Designing a minibinder against a YraN family protein

The target is a YraN family protein from a Pseudobdellovibrionaceae bacterium, possibly a single domain of it.

Target sequence: MHWTHEKGLVAEDKVRRHLEGQGYHLVRSRFKTPFAEIDLLMRSGNESLLVEVKSLSAKGFPETRLGRRQKQRLRHAQEWLAQKTESDVSLVLAMVEESGQILLFNLSEDDLK

The site spans several strands, with neighboring loops and helices. The binder has 63 residues, and its starting form has no reliably modelled position on the target.

Starting binder: MTKSEAREALEGLFVVFVMTLRELKAEGSKESKEEEKELKKAFNKILKEMGKEYGLTAIKVNV

In silico complex, binder last:
């Protein structure tokens, strides 16, 4: 059993439930694209969210910044899905801590450079 | 400061906020519980102001 894997699944569930409260529904967990595997694909109408989840544990902080390569892969995945589905696709970075505090960002093209 | 730099600064501040909140919860005194409330207010105010100032328009928090 992987400690960080279990913590990641709990964090993803919290983000999923938060977004469901905002009117989105889960389309897929661990959504594979040619460029990256995305933690959550959520949808509401013609809007899709590609969500990356970063958990903050009680014992220490995981890496919370996106590396340059990860930024590039996420940008390509966003562009690919938008073209494939002809829909609005947003990249969302979610930071989650154990007590349920969540910080969400929509990542713009500037954020991914 | 660029939009991307503002986002990274808020990410860093969130980390510090969470660490401080954990320390205050571990103390558990009446004084530290009041400090928790004030810390949450301060962080939410910073999120709102920096989000507006730097165009971080999709900041969604329940902090």

All structures and binding verdicts here are computed, and none has been tested by experiment. Replacements always refer to the binder, and each variant is made from the current lead and compared with it.

1. Is p.Met19Gly/p.Ala58Asn likely to gain or lose affinity? It is predicted to lose it, and the starting design stays. The replacements sit in the binder's first helix and its strand. Neither design docks convincingly, so contacts cannot explain the difference.

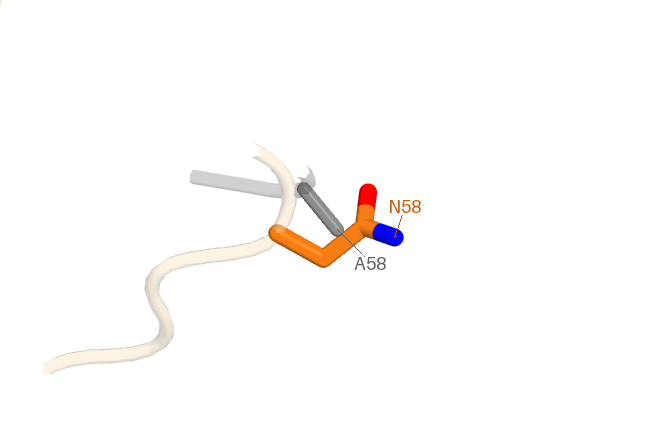
p.Ala58Asn, with the old binder overlaid on the new pose, has no target residue near enough to draw; close-ups show old side chains gray, new ones orange and target residues blue. The close-ups each come from a single predicted structure, whose polar contacts are dashed; the text counts only contacts that most of the models share.

2. Does p.Ile59Thr bind more poorly than the current lead? No, it is predicted to bind more strongly and becomes the lead. The binder now takes a defined position, with Thr59 in its strand forming a backbone hydrogen bond to target Leu104. That suggests strand pairing, though a backbone bond does not explain the preference for threonine.

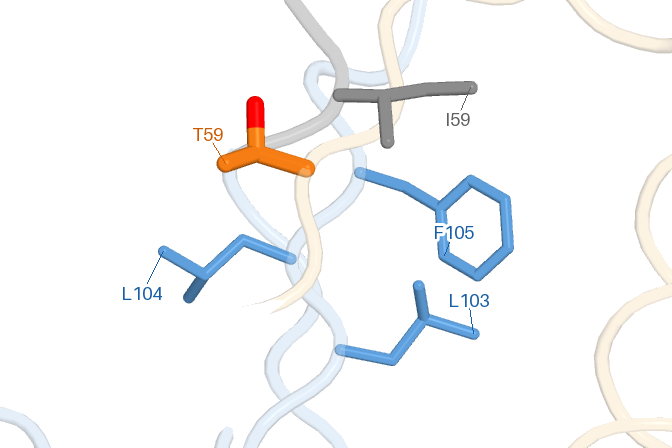
p.Ile59Thr beside target Leu103, Leu104 and Phe105.

3. Should p.Phe14Ile/p.Ala58Val go into affinity maturation? No, predicted binding falls sharply. In the lead, Phe14 on the first helix lies against target Leu56, Met95, Gln101, Ile102 and Leu103, while binder Ala58 meets target Phe105. The variant has no dependable pose. Losing the ring or crowding the strand could each be responsible.

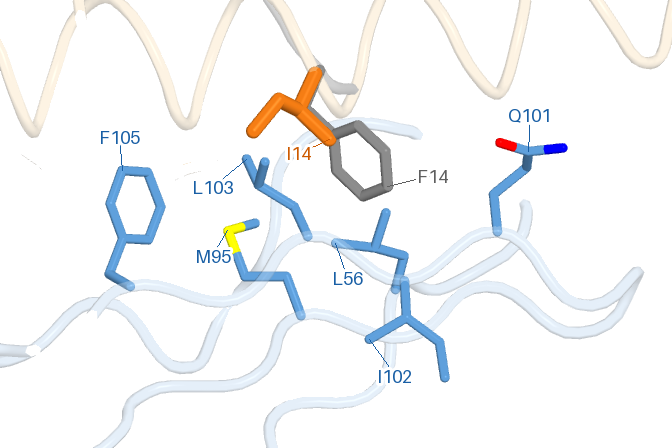
p.Phe14Ile, overlaid on the earlier pose, with target Leu56, Met95, Gln101, Ile102, Leu103 and Phe105.

4. Is p.Leu21Phe predicted to be the better binder? No, it is predicted to be worse. Leu21, in the first helix, only grazes target Gln101, and with phenylalanine the docking becomes uncertain. So faint a contact offers little explanation.

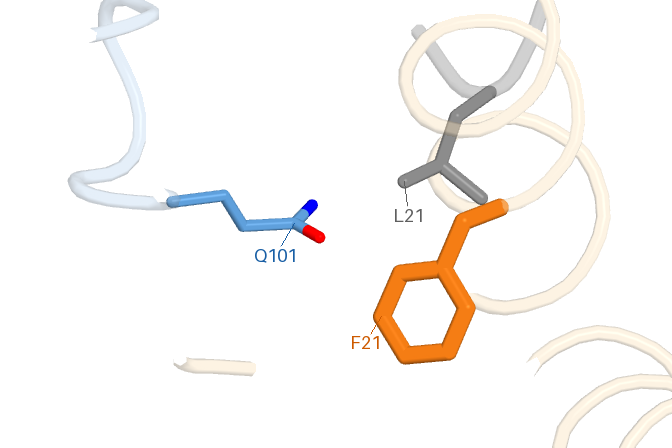
p.Leu21Phe near target Gln101.

5. Would binding be better or worse after p.Glu11Ile? Better, by prediction, and this becomes the lead. Glu11 in the first helix rests against target Met95 and Phe105. Isoleucine keeps those contacts and adds target Phe61 and Thr64, and a nonpolar side chain probably suits this greasy patch better than a carboxylate. Binder Lys3 also gains a salt bridge to target Asp110, while binder Val63 loses a backbone bond to target Gly100.

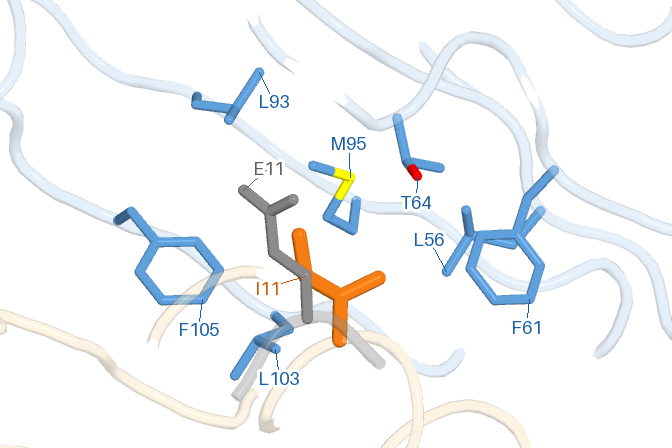
p.Glu11Ile among target Leu56, Phe61, Thr64, Leu93, Met95, Leu103 and Phe105.

6. Is p.Arg7Asn likely to hurt the interaction? Yes, the predicted harm is large. Arg7 in the first helix leans on target Phe105 and forms a salt bridge with target Asp111, although it sits near the like charge of target Lys71. Asparagine keeps the Phe105 contact but offers Asp111 only a hydrogen bond, and binder Lys3 loses its bridge to target Asp110. The lost charge pairs seem to outweigh any relief from repulsion.

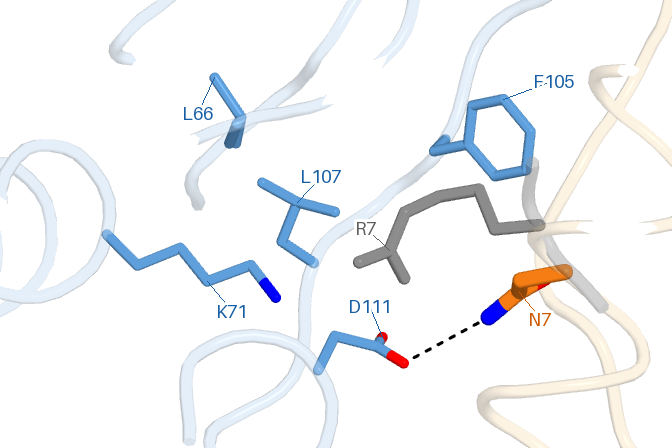
p.Arg7Asn with target Leu66, Lys71, Phe105, Leu107 and Asp111.

7. Does p.Arg22Gln/p.Val63Tyr stand to gain or lose affinity? It is expected to lose a great deal. In the first helix, position 22 trades salt bridges with target Glu97 and Glu98 for a hydrogen bond to target Ser99. At the binder's tail, Val63 rests on target Gly100, whereas tyrosine merely brushes target Gln101. The bridge from binder Lys3 to target Asp110 also goes. This variant cannot separate the effects of its replacements.

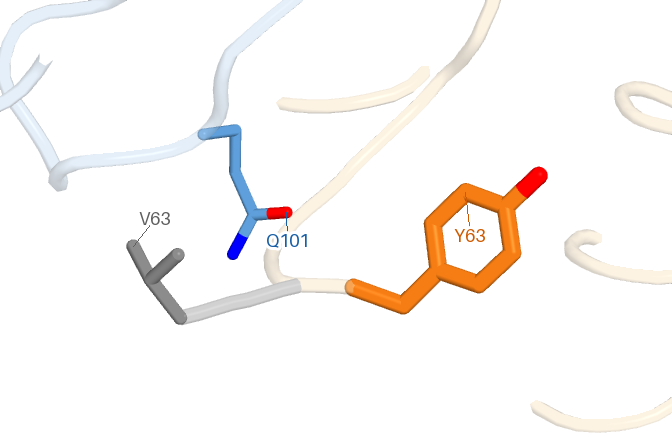
p.Val63Tyr near target Gln101, with the old binder overlaid on the new pose.

8. Is p.Leu47Asn a poorer binder than the current lead? Yes, it is predicted to be far poorer. Leu47 in the second helix touches target Leu103, and with asparagine no trustworthy pose remains. A polar amide probably suits this hydrophobic spot badly and may also unsettle the binder's own core.

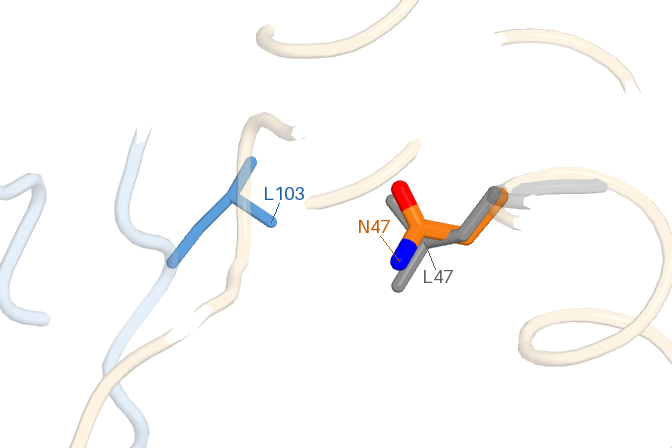
p.Leu47Asn, overlaid on the earlier pose, beside target Leu103.

9. Is p.Phe14Val/p.Val61Trp worth carrying forward? No, it greatly undermines predicted binding. Binder Phe14 covers target Leu56, Glu97 and Gln101 through Leu103. Val61, just past the binder's strand, touches target His18 and bonds to target Ile102 through the backbone. The variant cannot be placed reliably. As in variant 3, shrinking Phe14 accompanies a large loss, but the bulky tryptophan could also be responsible.

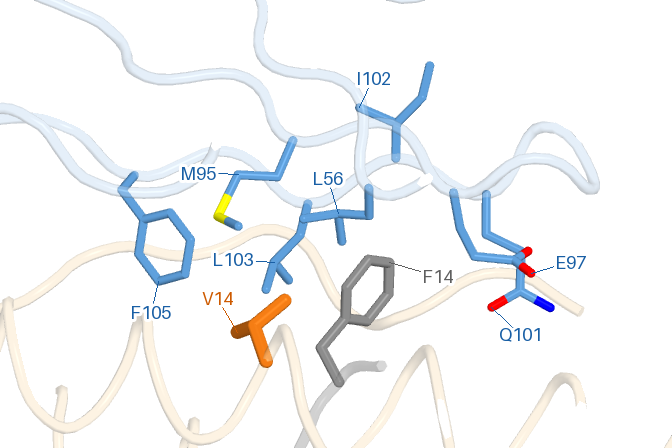
p.Phe14Val with target Leu56, Met95, Glu97, Gln101, Ile102, Leu103 and Phe105.

10. Does p.Arg22Asn come out as the better binder? Yes, it is predicted to be far better and becomes the lead. Asn22 gives up the salt bridges to target Glu97 and Glu98 and hydrogen-bonds to target Ser99. Further along the helix, binder Glu8 gains hydrogen bonds to target Thr64 and the backbone of target Arg65, and binder Arg7 no longer crowds target Lys71, though binder Leu47 leaves target Leu103. Gln22 also reaches Ser99 in variant 7, so that bond is no guarantee. The gain may come from a reseated helix.

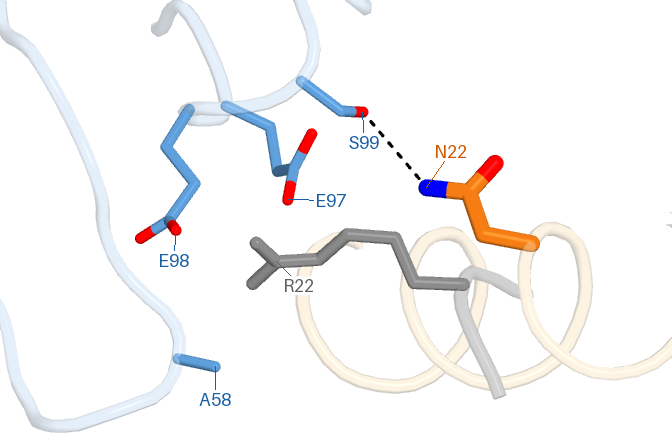
p.Arg22Asn with target Ala58, Glu97, Glu98 and Ser99.

11. Would the binder hold the target more or less tightly after p.Ser4Asp/p.Lys60Tyr? More tightly, by prediction, and both replacements join the lead. In the first helix, Ser4 only skims target Arg65, while aspartate forms a salt bridge with target Lys71. In the strand, Lys60 hardly reaches target Ile102 and Leu103, while tyrosine lies against target Gln101 and hydrogen-bonds to it. Binder Leu47 also regains target Leu103. Either replacement could account for the gain.

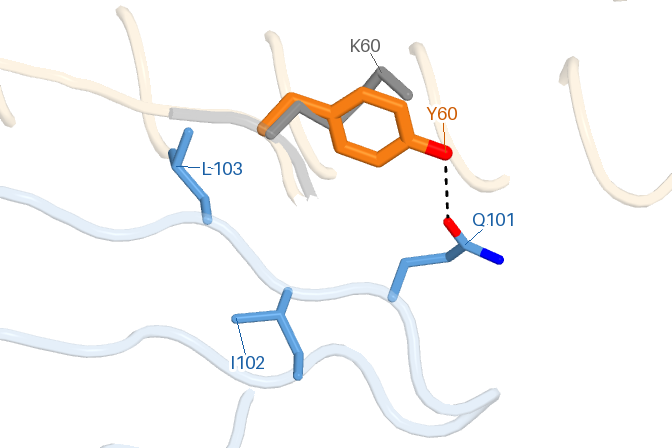
p.Lys60Tyr beside target Gln101, Ile102 and Leu103.

12. Might p.Val63Asn hurt the interaction? No, predicted binding stays about the same, and the lead is kept. The binder's last residue goes from glancing contact with target Gln101 to glancing contact with target Gly100, so little seems to depend on it here.

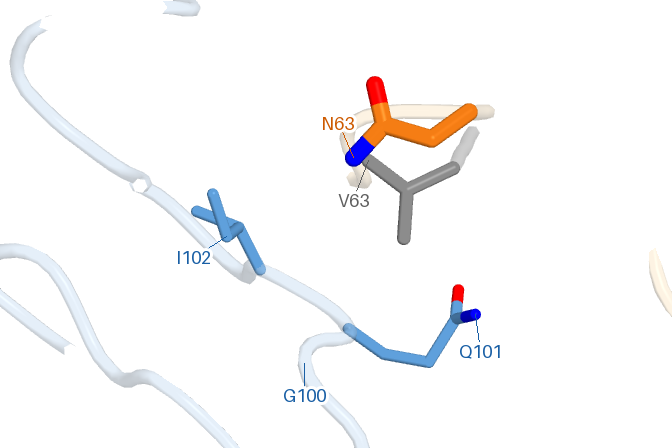
p.Val63Asn near target Gly100, Gln101 and Ile102.

13. Is p.Leu13Ile/p.Thr57Asp likely to gain or lose affinity? Probably neither: predicted affinity holds, and the lead is unchanged. Position 13 in the first helix makes no lasting target contact with either side chain. In the strand, Asp57 keeps threonine's backbone bond and contact with target Asn106 and adds a hydrogen bond to it, without evident benefit.

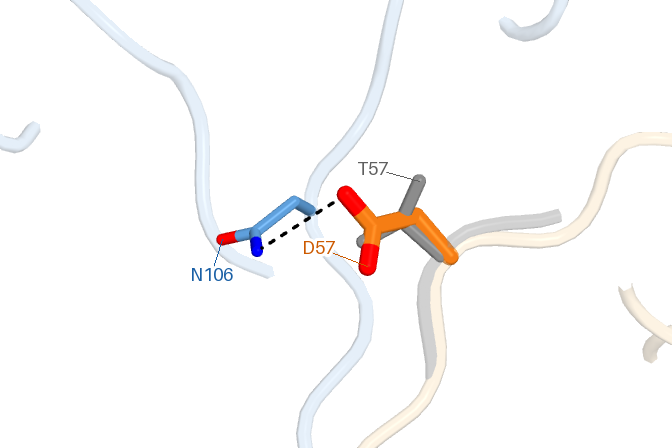
p.Thr57Asp beside target Asn106.

14. Does p.Lys3Tyr/p.Leu21Phe bind more weakly than the current lead? Yes, much more weakly, by prediction. Lys3, at the start of the first helix, hydrogen-bonds to target Ser108 and forms salt bridges with target Asp110 and Asp111. Tyrosine only rests against those aspartates. Like charges also draw together: binder Asp4 with target Asp111, and binder Arg7 with target Lys71. Position 21 still just grazes target Gln101, but Phe21 is unfavorable alone in variant 4 and may share the blame.

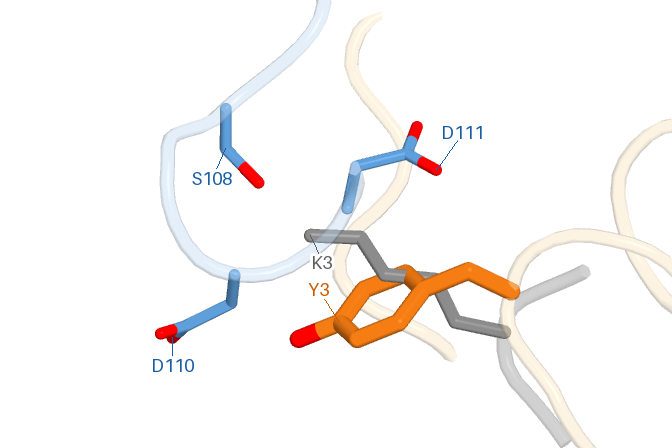
p.Lys3Tyr with target Ser108, Asp110 and Asp111.

15. Should p.Lys52Glu be taken into affinity maturation? It is optional, as predicted binding is about the same, and the lead stays. Neither side chain at this second-helix position keeps contact with the target, which probably explains why reversing the charge matters so little.

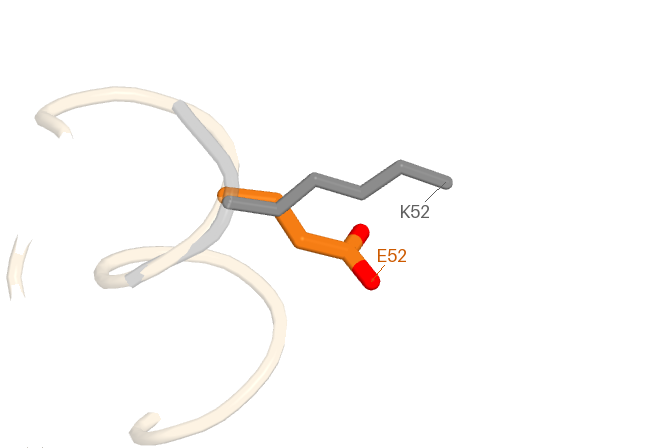
p.Lys52Glu, with no target residue near enough to draw.

16. Is p.Lys3Val predicted to improve on the current lead? No, it is predicted to bind worse. Valine loses lysine's bonds to target Ser108, Asp110 and Asp111, and scarcely reaches Asp111. This isolated replacement supports the inference that the acidic patch favors a long, positive side chain.

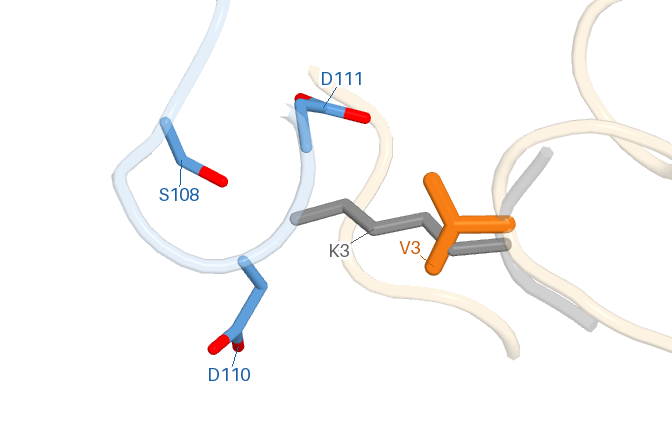
p.Lys3Val with target Ser108, Asp110 and Asp111.

The best design overall is variant 11, carrying p.Ser4Asp/p.Glu11Ile/p.Arg22Asn/p.Ile59Thr/p.Lys60Tyr. It has a confidently modelled interface and is predicted to bind far better than the start.

Final binder: MTKDEAREALIGLFVVFVMTLNELKAEGSKESKEEEKELKKAFNKILKEMGKEYGLTATYVNV

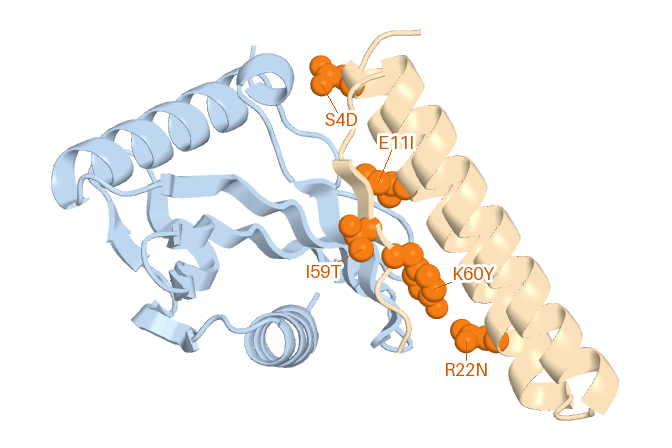
The final complex, with the target pale blue, the binder pale orange and side chains that differ from the start as orange spheres.

The predictions favor a binder that pairs a strand with the target and covers the adjoining hydrophobic surface. Binder Thr57, Thr59 and Val61 make backbone bonds to target Asn106, Leu104 and Ile102. Nonpolar side chains supply the cover: binder Ile11 on target Leu56, Met95 and Phe105, and binder Leu47 on target Leu103. The ring of binder Phe14 also looks important, although it is never replaced alone.

Around this center, the predictions favor positive side chains at binder positions 3 and 7, facing target Asp110 and Asp111, and asparagine over arginine at 22, beside target Ser99. Binder Asp4 at target Lys71 and binder Tyr60 at target Gln101 are favored as a pair, and binder Glu8 bonds to the target's Thr64–Arg65 loop.

They disfavor removing the charge at binder position 3 or 7, placing glutamate at 11 or asparagine at 47, and putting phenylalanine at 21. Shrinking Phe14 is best avoided too. Binder positions 13, 52 and 57 tolerate the replacements tried, and 63 accepts asparagine.